A surface built from strand edges and loops, with many small side chains, poses a particular problem of recognition: a partner must find exposed backbone groups to pair with and modest nonpolar patches to cover. The site considered here, on mannose-6-phosphate isomerase from Limosilactobacillus fermentum, is of this kind, and the binder is an antibody Fv.

Target sequence: MDMQVDEVVIPAATSFTWDDTSQNLILIVLAGHLFFNDQVAGPDQTLVVPAGQTTTLTVDGQEALHALLMVHQAPTMLAAPLLGC

Starting antibody: VH: EVQLVQSGAEVKKPGASVKVSCKASGYTFTDHFIHWVRQAPGQGLEWIGYINPLIGTTTYARKFQGRVTMTADTSTSTVYMELSSLRSEDTAVYYCARQASDGSVQLEYWGQGTLVTVSS VL: DVQVTQSPSSLSASVGDRVTITCRSSQSVSDTNGKNYLSWYLHKPGKAPQLLIYEASTRASGVPDRFSGSGSGTDFTLTISSLQPEDFATYYCQQHFEGPFTFGQGTKVEIK

The two are predicted to dock like this:
Amino acid sequence: MDMQVDEVVIPAATSFTWDDTSQNLILIVLAGHLFFNDQVAGPDQTLVVPAGQTTTLTVDGQEALHALLMVHQAPTMLAAPLLGC
Amino acid sequence: EVQLVQSGAEVKKPGASVKVSCKASGYTFTDHFIHWVRQAPGQGLEWIGYINPLIGTTTYARKFQGRVTMTADTSTSTVYMELSSLRSEDTAVYYCARQASDGSVQLEYWGQGTLVTVSS
Amino acid sequence: DVQVTQSPSSLSASVGDRVTITCRSSQSVSDTNGKNYLSWYLHKPGKAPQLLIYEASTRASGVPDRFSGSGSGTDFTLTISSLQPEDFATYYCQQHFEGPFTFGQGTKVEIK
């Protein structure tokens, strides 16, 4: 599998918005802590931020975030509309 | 327009506590971190800590850990900084400052400052 | 902790002079993309600090173009190309990469 994985360093006390209609954001935390909704992801944890909605992520505390970042094309949602949700 | 309006000057005795308010207006209160910075007479700017008003988390410089508490009241768009066990060295002007957001971190807007005098 | 050191601590200059202030951090304040989390502030007695430069080189809104910032990683410079009487103030750099988000000790600019 040829998937691009980027290492990112994000300063402490930073908020970011993921607002992509088609791509999930996948973060594997190496150092620091990342808040998403009411969840926190620390070292060795993975956070998946879904496509199709606006999500604010926050790097918490005083330690910069070191993480591996991937983007993943979200599945087509044609089946969900047919189910009448 | 963005404004940060702080409470008025305070005179305290050593050992007391002080609580300084910072009322924010002109923007969505929970979108931006609020920092506190002080300047003692003859000294430079000193970072105290921040509060994330969206989720209520706080982070304090080690020097102030255990003596400072920051809180936010989203219903009034106001942050508070309380400093306890005051000493003469805590005499300073205390500023609140709004951080930029969405990947940016600079302190864009500042309150007018609150003089706290600790008189022995 | 990231230490931030300014140089000089003070200076005297005449109106029209070019003034250069340096800021050095004890470790890099750059992210993976090379963005530098270093800001410059102007502070006058009795007034709130004023943001001048952020991300090392970006001028804040309303700041005159005689103010410029440069540098990357650990070494940064604020330049005032032609000093004006209203530029008499103390200048601070601040890193915002890792907490504590330290300020430099300040550089007092006096006009003679």

All structures and effects on binding described here come from computation, not experiment. Numbering is sequential along each chain. Antibody residues are marked heavy or light, and unmarked residues belong to the target. Each candidate is made from, and compared with, the best design so far, called the incumbent.

The first candidate combines heavy D102Q with light T32S. Heavy Asp102 hydrogen-bonds to the backbones of Ser15 and Thr17, and light Thr32 to that of Val9. The pair is predicted to leave the antibody better able to bind, and is carried forward. The glutamine only grazes the target in this model, while the serine packs against Val8 and Val9 and adds a main-chain bond to Val9. Losing a methyl group may let the loop approach the strand, although neither substitution is tested alone.

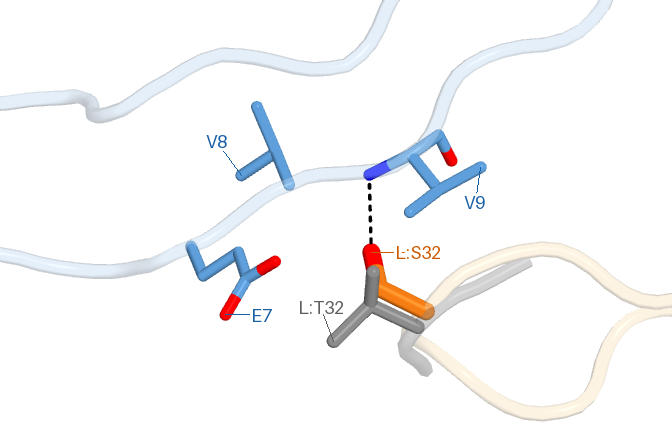
Light T32S beside Glu7, Val8 and Val9, with the old side chain gray, the new one orange and target residues blue. The close-ups each come from a single predicted structure, whose polar contacts are dashed; the text follows the consensus of the predictions, so the two can differ.

Heavy T57N replaces a threonine that touches Phe35 and hydrogen-bonds to Asp60. The change is computed to be about neutral, and the incumbent stands. Asparagine keeps the bond and packs against Asp60 instead of Phe35, apparently an even trade.

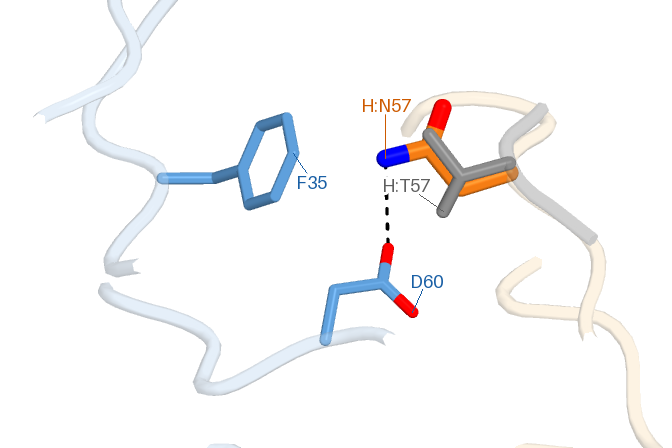
Heavy T57N beside Phe35 and Asp60.

Light H96N and light G99S alter a histidine that skims Pro11 to Ala13 and a glycine whose backbone pairs with that of Gln62. Relative to the incumbent, this candidate is predicted to bind far worse. No reliable bound structure emerges, so contacts cannot explain the loss.

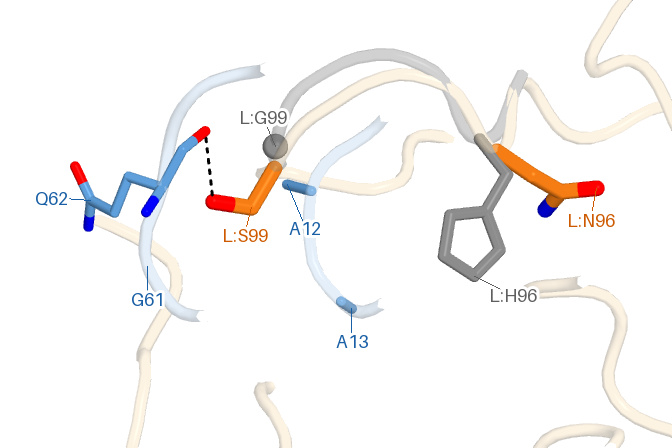
Light H96N and G99S near Ala12, Ala13, Gly61 and Gln62.

Heavy I55L and light Y37M change the residues resting on Phe35 and Pro11, respectively. The computed call is favorable, and both are kept. Leucine reaches Thr58 as well as Phe35, and methionine stays on Pro11. Light Asp31 now also meets Pro11 and light Glu98 bonds to the Ala64 backbone, while heavy Trp47 and heavy Tyr50 lose packing on Gln62 and Gly61. A flexible side chain may leave its neighbors more room around the proline.

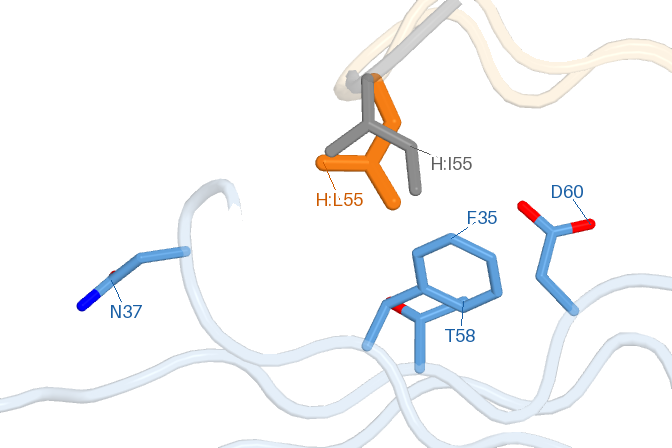
Heavy I55L among Phe35, Asn37, Thr58 and Asp60.

Next come heavy V105T and light G99A. The valine lies loosely by Pro11, Ala13 and Thr14, and the glycine makes its backbone bond to Gln62. The predicted verdict is a gain, and this candidate becomes the incumbent. Threonine packs against Ala13, and alanine adds packing on Gln62 while preserving the bond. Heavy Phe33 trades Thr14 for Asp60, and heavy Tyr50 loses a bond to Asp60. Either substitution could be tightening the fit.

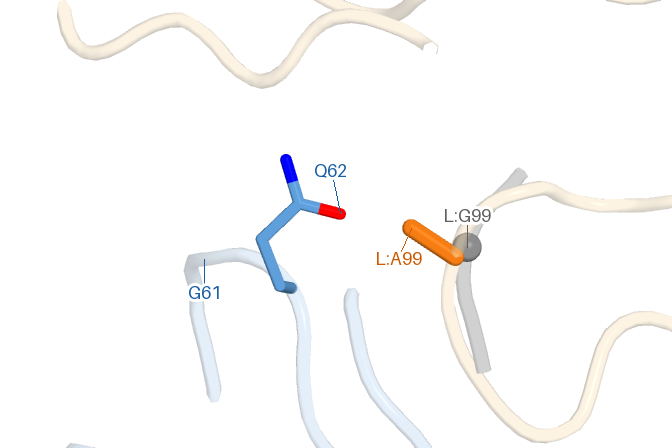
Light G99A beside Gly61 and Gln62.

Heavy Y50V and heavy T105L replace two residues that touch Ala13, the tyrosine also bonding to the Gly61 backbone. Predicted binding moves sharply downward. The complex cannot be placed with confidence. Valine cannot supply the tyrosine's bond and leucine may crowd Ala13, but their effects are not separated.

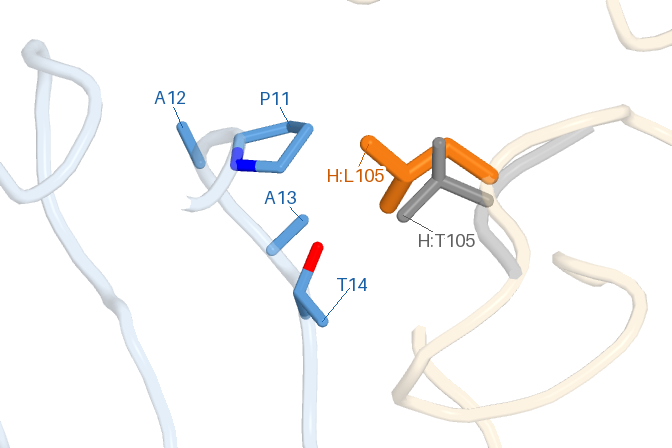
Heavy T105L, laid onto the earlier design's pose, near Pro11, Ala12, Ala13 and Thr14.

Heavy G103T adds a side chain where glycine pairs with the Ser15 backbone. The variant is expected to be better able to bind, and is retained. Threonine only brushes Thr14 and Ser15, the backbone bond disappears, and light Phe101 loses Ala13. These contacts do not account for the improvement.

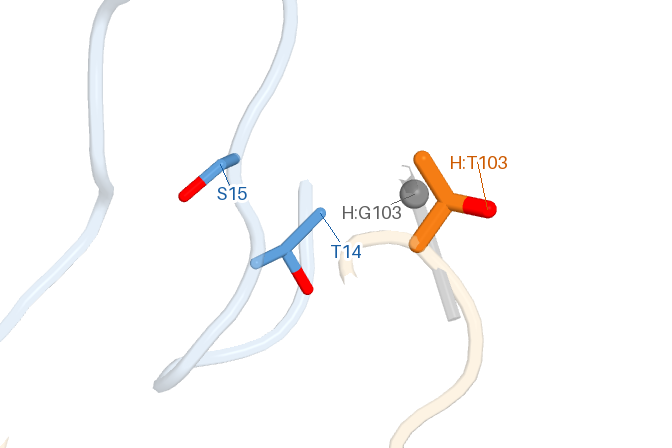
Heavy G103T beside Thr14 and Ser15.

Heavy F33Y and light A99S each add a hydroxyl, one to a ring lying against Ala13, Thr58 and Asp60, the other to the alanine on Gln62. Together they are a large predicted setback. Neither new residue holds a steady contact, and the bonds from heavy Asn52 to Asp60 and heavy Tyr60 to Gln62 vanish. One or both sites may lack room for a polar group.

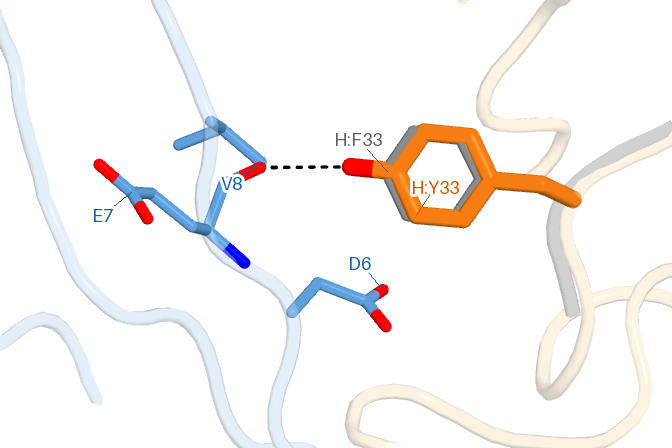
Heavy F33Y, with the old binder laid onto the new pose, near Asp6, Glu7 and Val8.

Heavy N52T and heavy T57H replace two hydrogen-bond partners of Asp60. Against the incumbent, the candidate is expected to bind far worse. Its bound arrangement is uncertain, though disrupted bonding around the carboxylate is a plausible cause.

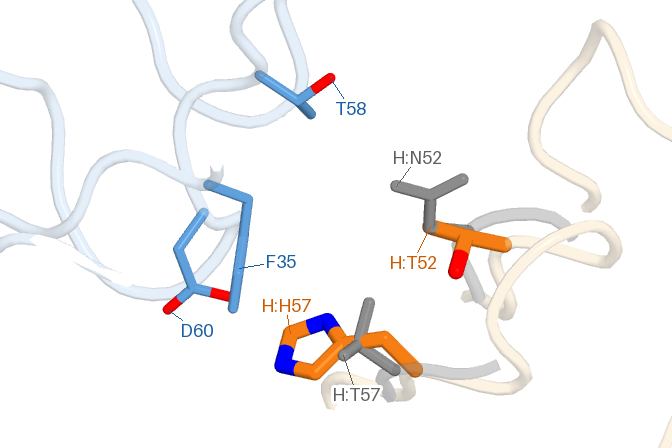
Heavy N52T and T57H near Phe35, Thr58 and Asp60.

Heavy F33Y is now paired with heavy Q99L, altering the ring on Ala13, Thr58 and Asp60 and a glutamine bonded to the Ala13 backbone. The computed call is strongly unfavorable. No dependable pose results. Leucine cannot reproduce the amide's bond, but the tyrosine may equally be responsible.

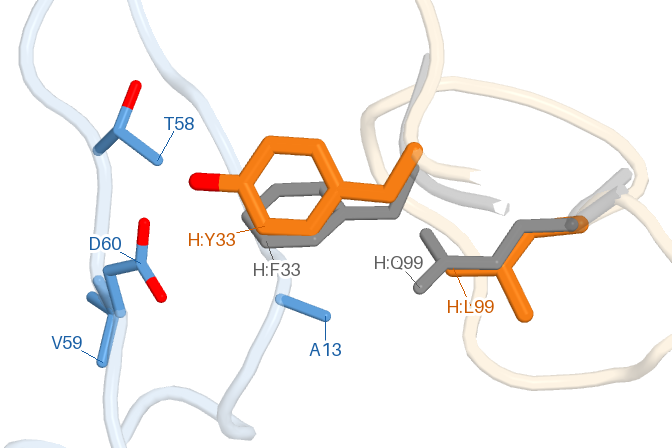
Heavy F33Y and Q99L, laid onto the earlier design's pose, near Ala13, Thr58, Val59 and Asp60.

Heavy S104T changes a serine with no lasting target contact. The predicted verdict is roughly neutral, and serine stays. Threonine is likewise disengaged, which probably explains the indifference.

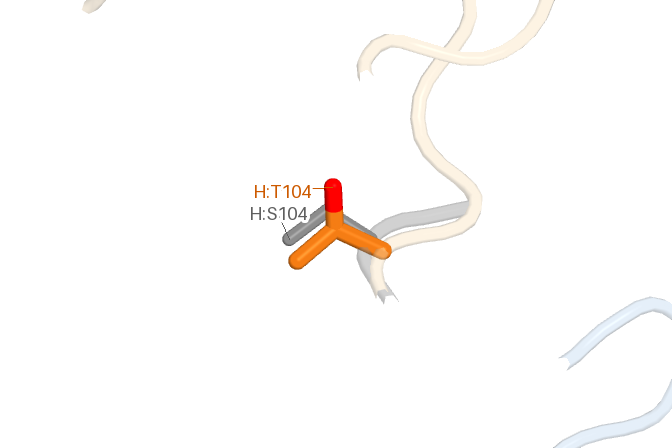
Heavy S104T, with no target residue near enough to draw.

Heavy Q102H and light S32I involve a glutamine that by now pairs with the Ser15 backbone and a serine that touches Val8 and bonds to Val9. Modelled binding falls steeply. Histidine keeps its bond and adds packing on Ser15. Isoleucine touches Glu7 and Val9 but forfeits the hydrogen bonds, and light Asp31 leaves Pro11. This suggests, without isolating it, that a branched side chain holds the light loop off the strand.

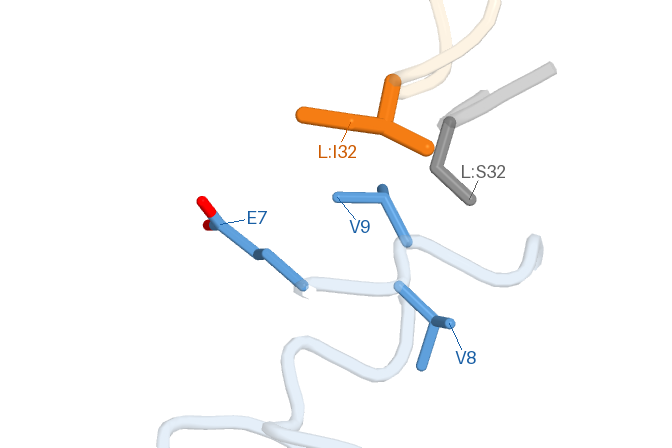
Light S32I beside Glu7, Val8 and Val9.

Light M37Y restores the starting residue in place of the methionine on Pro11. The reversion is predicted to leave the antibody less able to bind. Tyrosine still covers Pro11, but light Asp31 no longer does. This single substitution supports methionine in its own right, perhaps because it lets both residues share the proline.

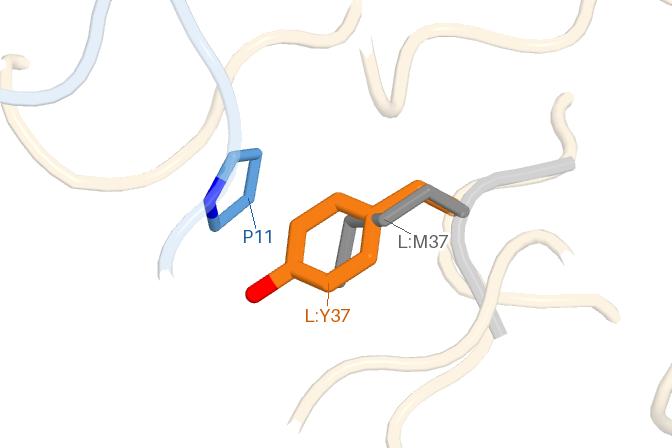
Light M37Y beside Pro11.

Heavy T57Y together with light M37Y replaces the threonine bonded to Asp60 and the methionine on Pro11. The combination is a large computed setback. Heavy Tyr57 spreads over Phe35, Asp60 and Gly61 without the hydrogen bond, and light Asp31 again loses Pro11. Since the reversion alone costs less, extra packing seems a poor exchange for the bond to Asp60.

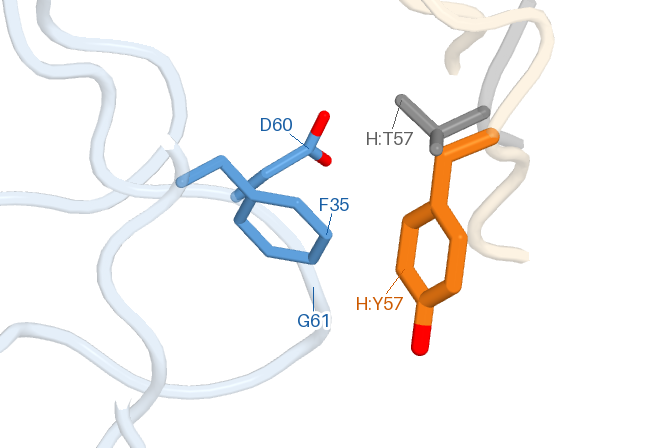
Heavy T57Y near Phe35, Asp60 and Gly61.

Light D31Y and light A99H enlarge residues that touch Pro11 and Gln62, respectively. Compared with the incumbent, this candidate is predicted to bind far worse. It yields no trustworthy pose, so crowding at either site remains conjecture.

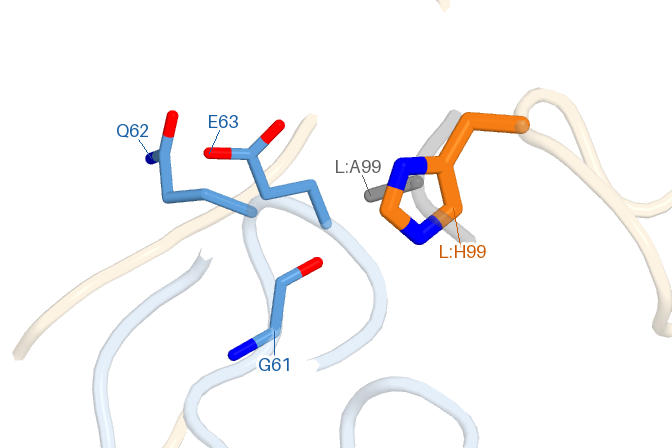
Light A99H near Gly61, Gln62 and Glu63.

Heavy F33Y and light F97Y add hydroxyls to two rings. The heavy one meets Ala13, Thr58 and Asp60, while light Phe97 lies against Val9, Pro11 and Ala64 and pairs with the Ala12 backbone. The computed call is strongly unfavorable, with no well-defined complex. Burying a hydroxyl may be costly at either position. Every candidate containing heavy F33Y fares badly, but it is never tested alone.

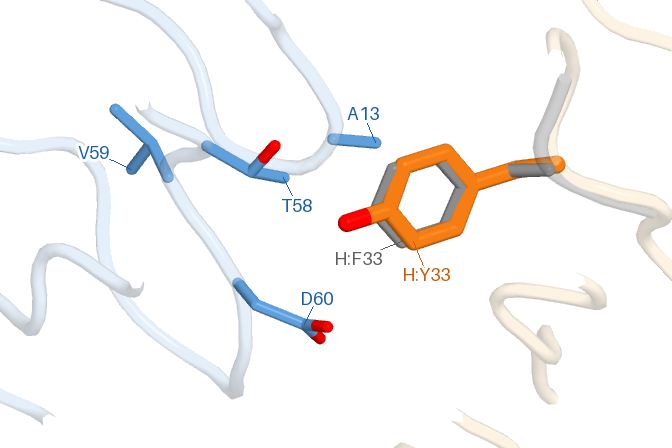
Heavy F33Y, laid onto the earlier design's pose, near Ala13, Thr58, Val59 and Asp60.

The best design overall carries heavy I55L, D102Q, G103T and V105T with light T32S, Y37M and G99A. It is predicted to bind far better than the start, through a confidently modelled interface.

Final antibody: VH: EVQLVQSGAEVKKPGASVKVSCKASGYTFTDHFIHWVRQAPGQGLEWIGYINPLLGTTTYARKFQGRVTMTADTSTSTVYMELSSLRSEDTAVYYCARQASQTSTQLEYWGQGTLVTVSS VL: DVQVTQSPSSLSASVGDRVTITCRSSQSVSDSNGKNMLSWYLHKPGKAPQLLIYEASTRASGVPDRFSGSGSGTDFTLTISSLQPEDFATYYCQQHFEAPFTFGQGTKVEIK

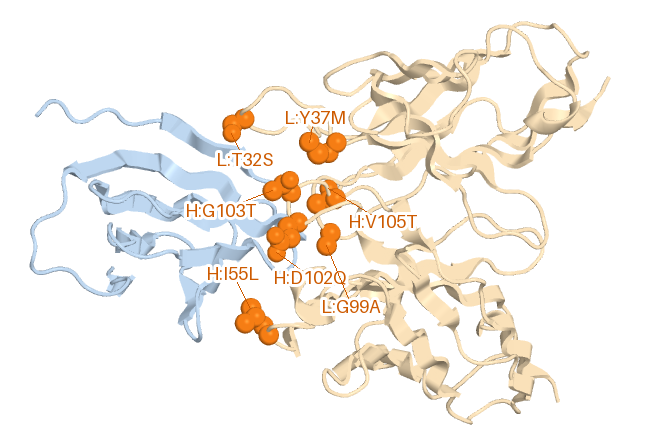
The final complex, with the target pale blue, the binder pale orange and side chains that differ from the start as orange spheres.

The predictions favor a binder that lies close against this target's backbone. Light Ser32 bonds to Val9, light Phe97 to Ala12, heavy Gln99 to Ala13, heavy Gln102 to Ser15, heavy Tyr50 to Gly61 and light Ala99 to Gln62. Around Asp60 they favor compact hydrogen-bond donors: asparagine at heavy 52, and threonine or asparagine at heavy 57. Nonpolar cover comes from phenylalanine at heavy 33 and light 97, leucine at heavy 55 on Phe35, and flexible methionine at light 37, which shares Pro11 with light Asp31. Threonine at heavy 105 rests on Ala13, and threonine at heavy 103 is preferred for reasons the contacts do not reveal.

The predictions disfavor tyrosine at light 37. On the less certain evidence of paired substitutions, they also argue against bulk at light 32, anything larger than alanine at light 99, hydroxyls on the two phenylalanine rings, and removal of the polar groups that hold Ala13, Asp60 and Gly61.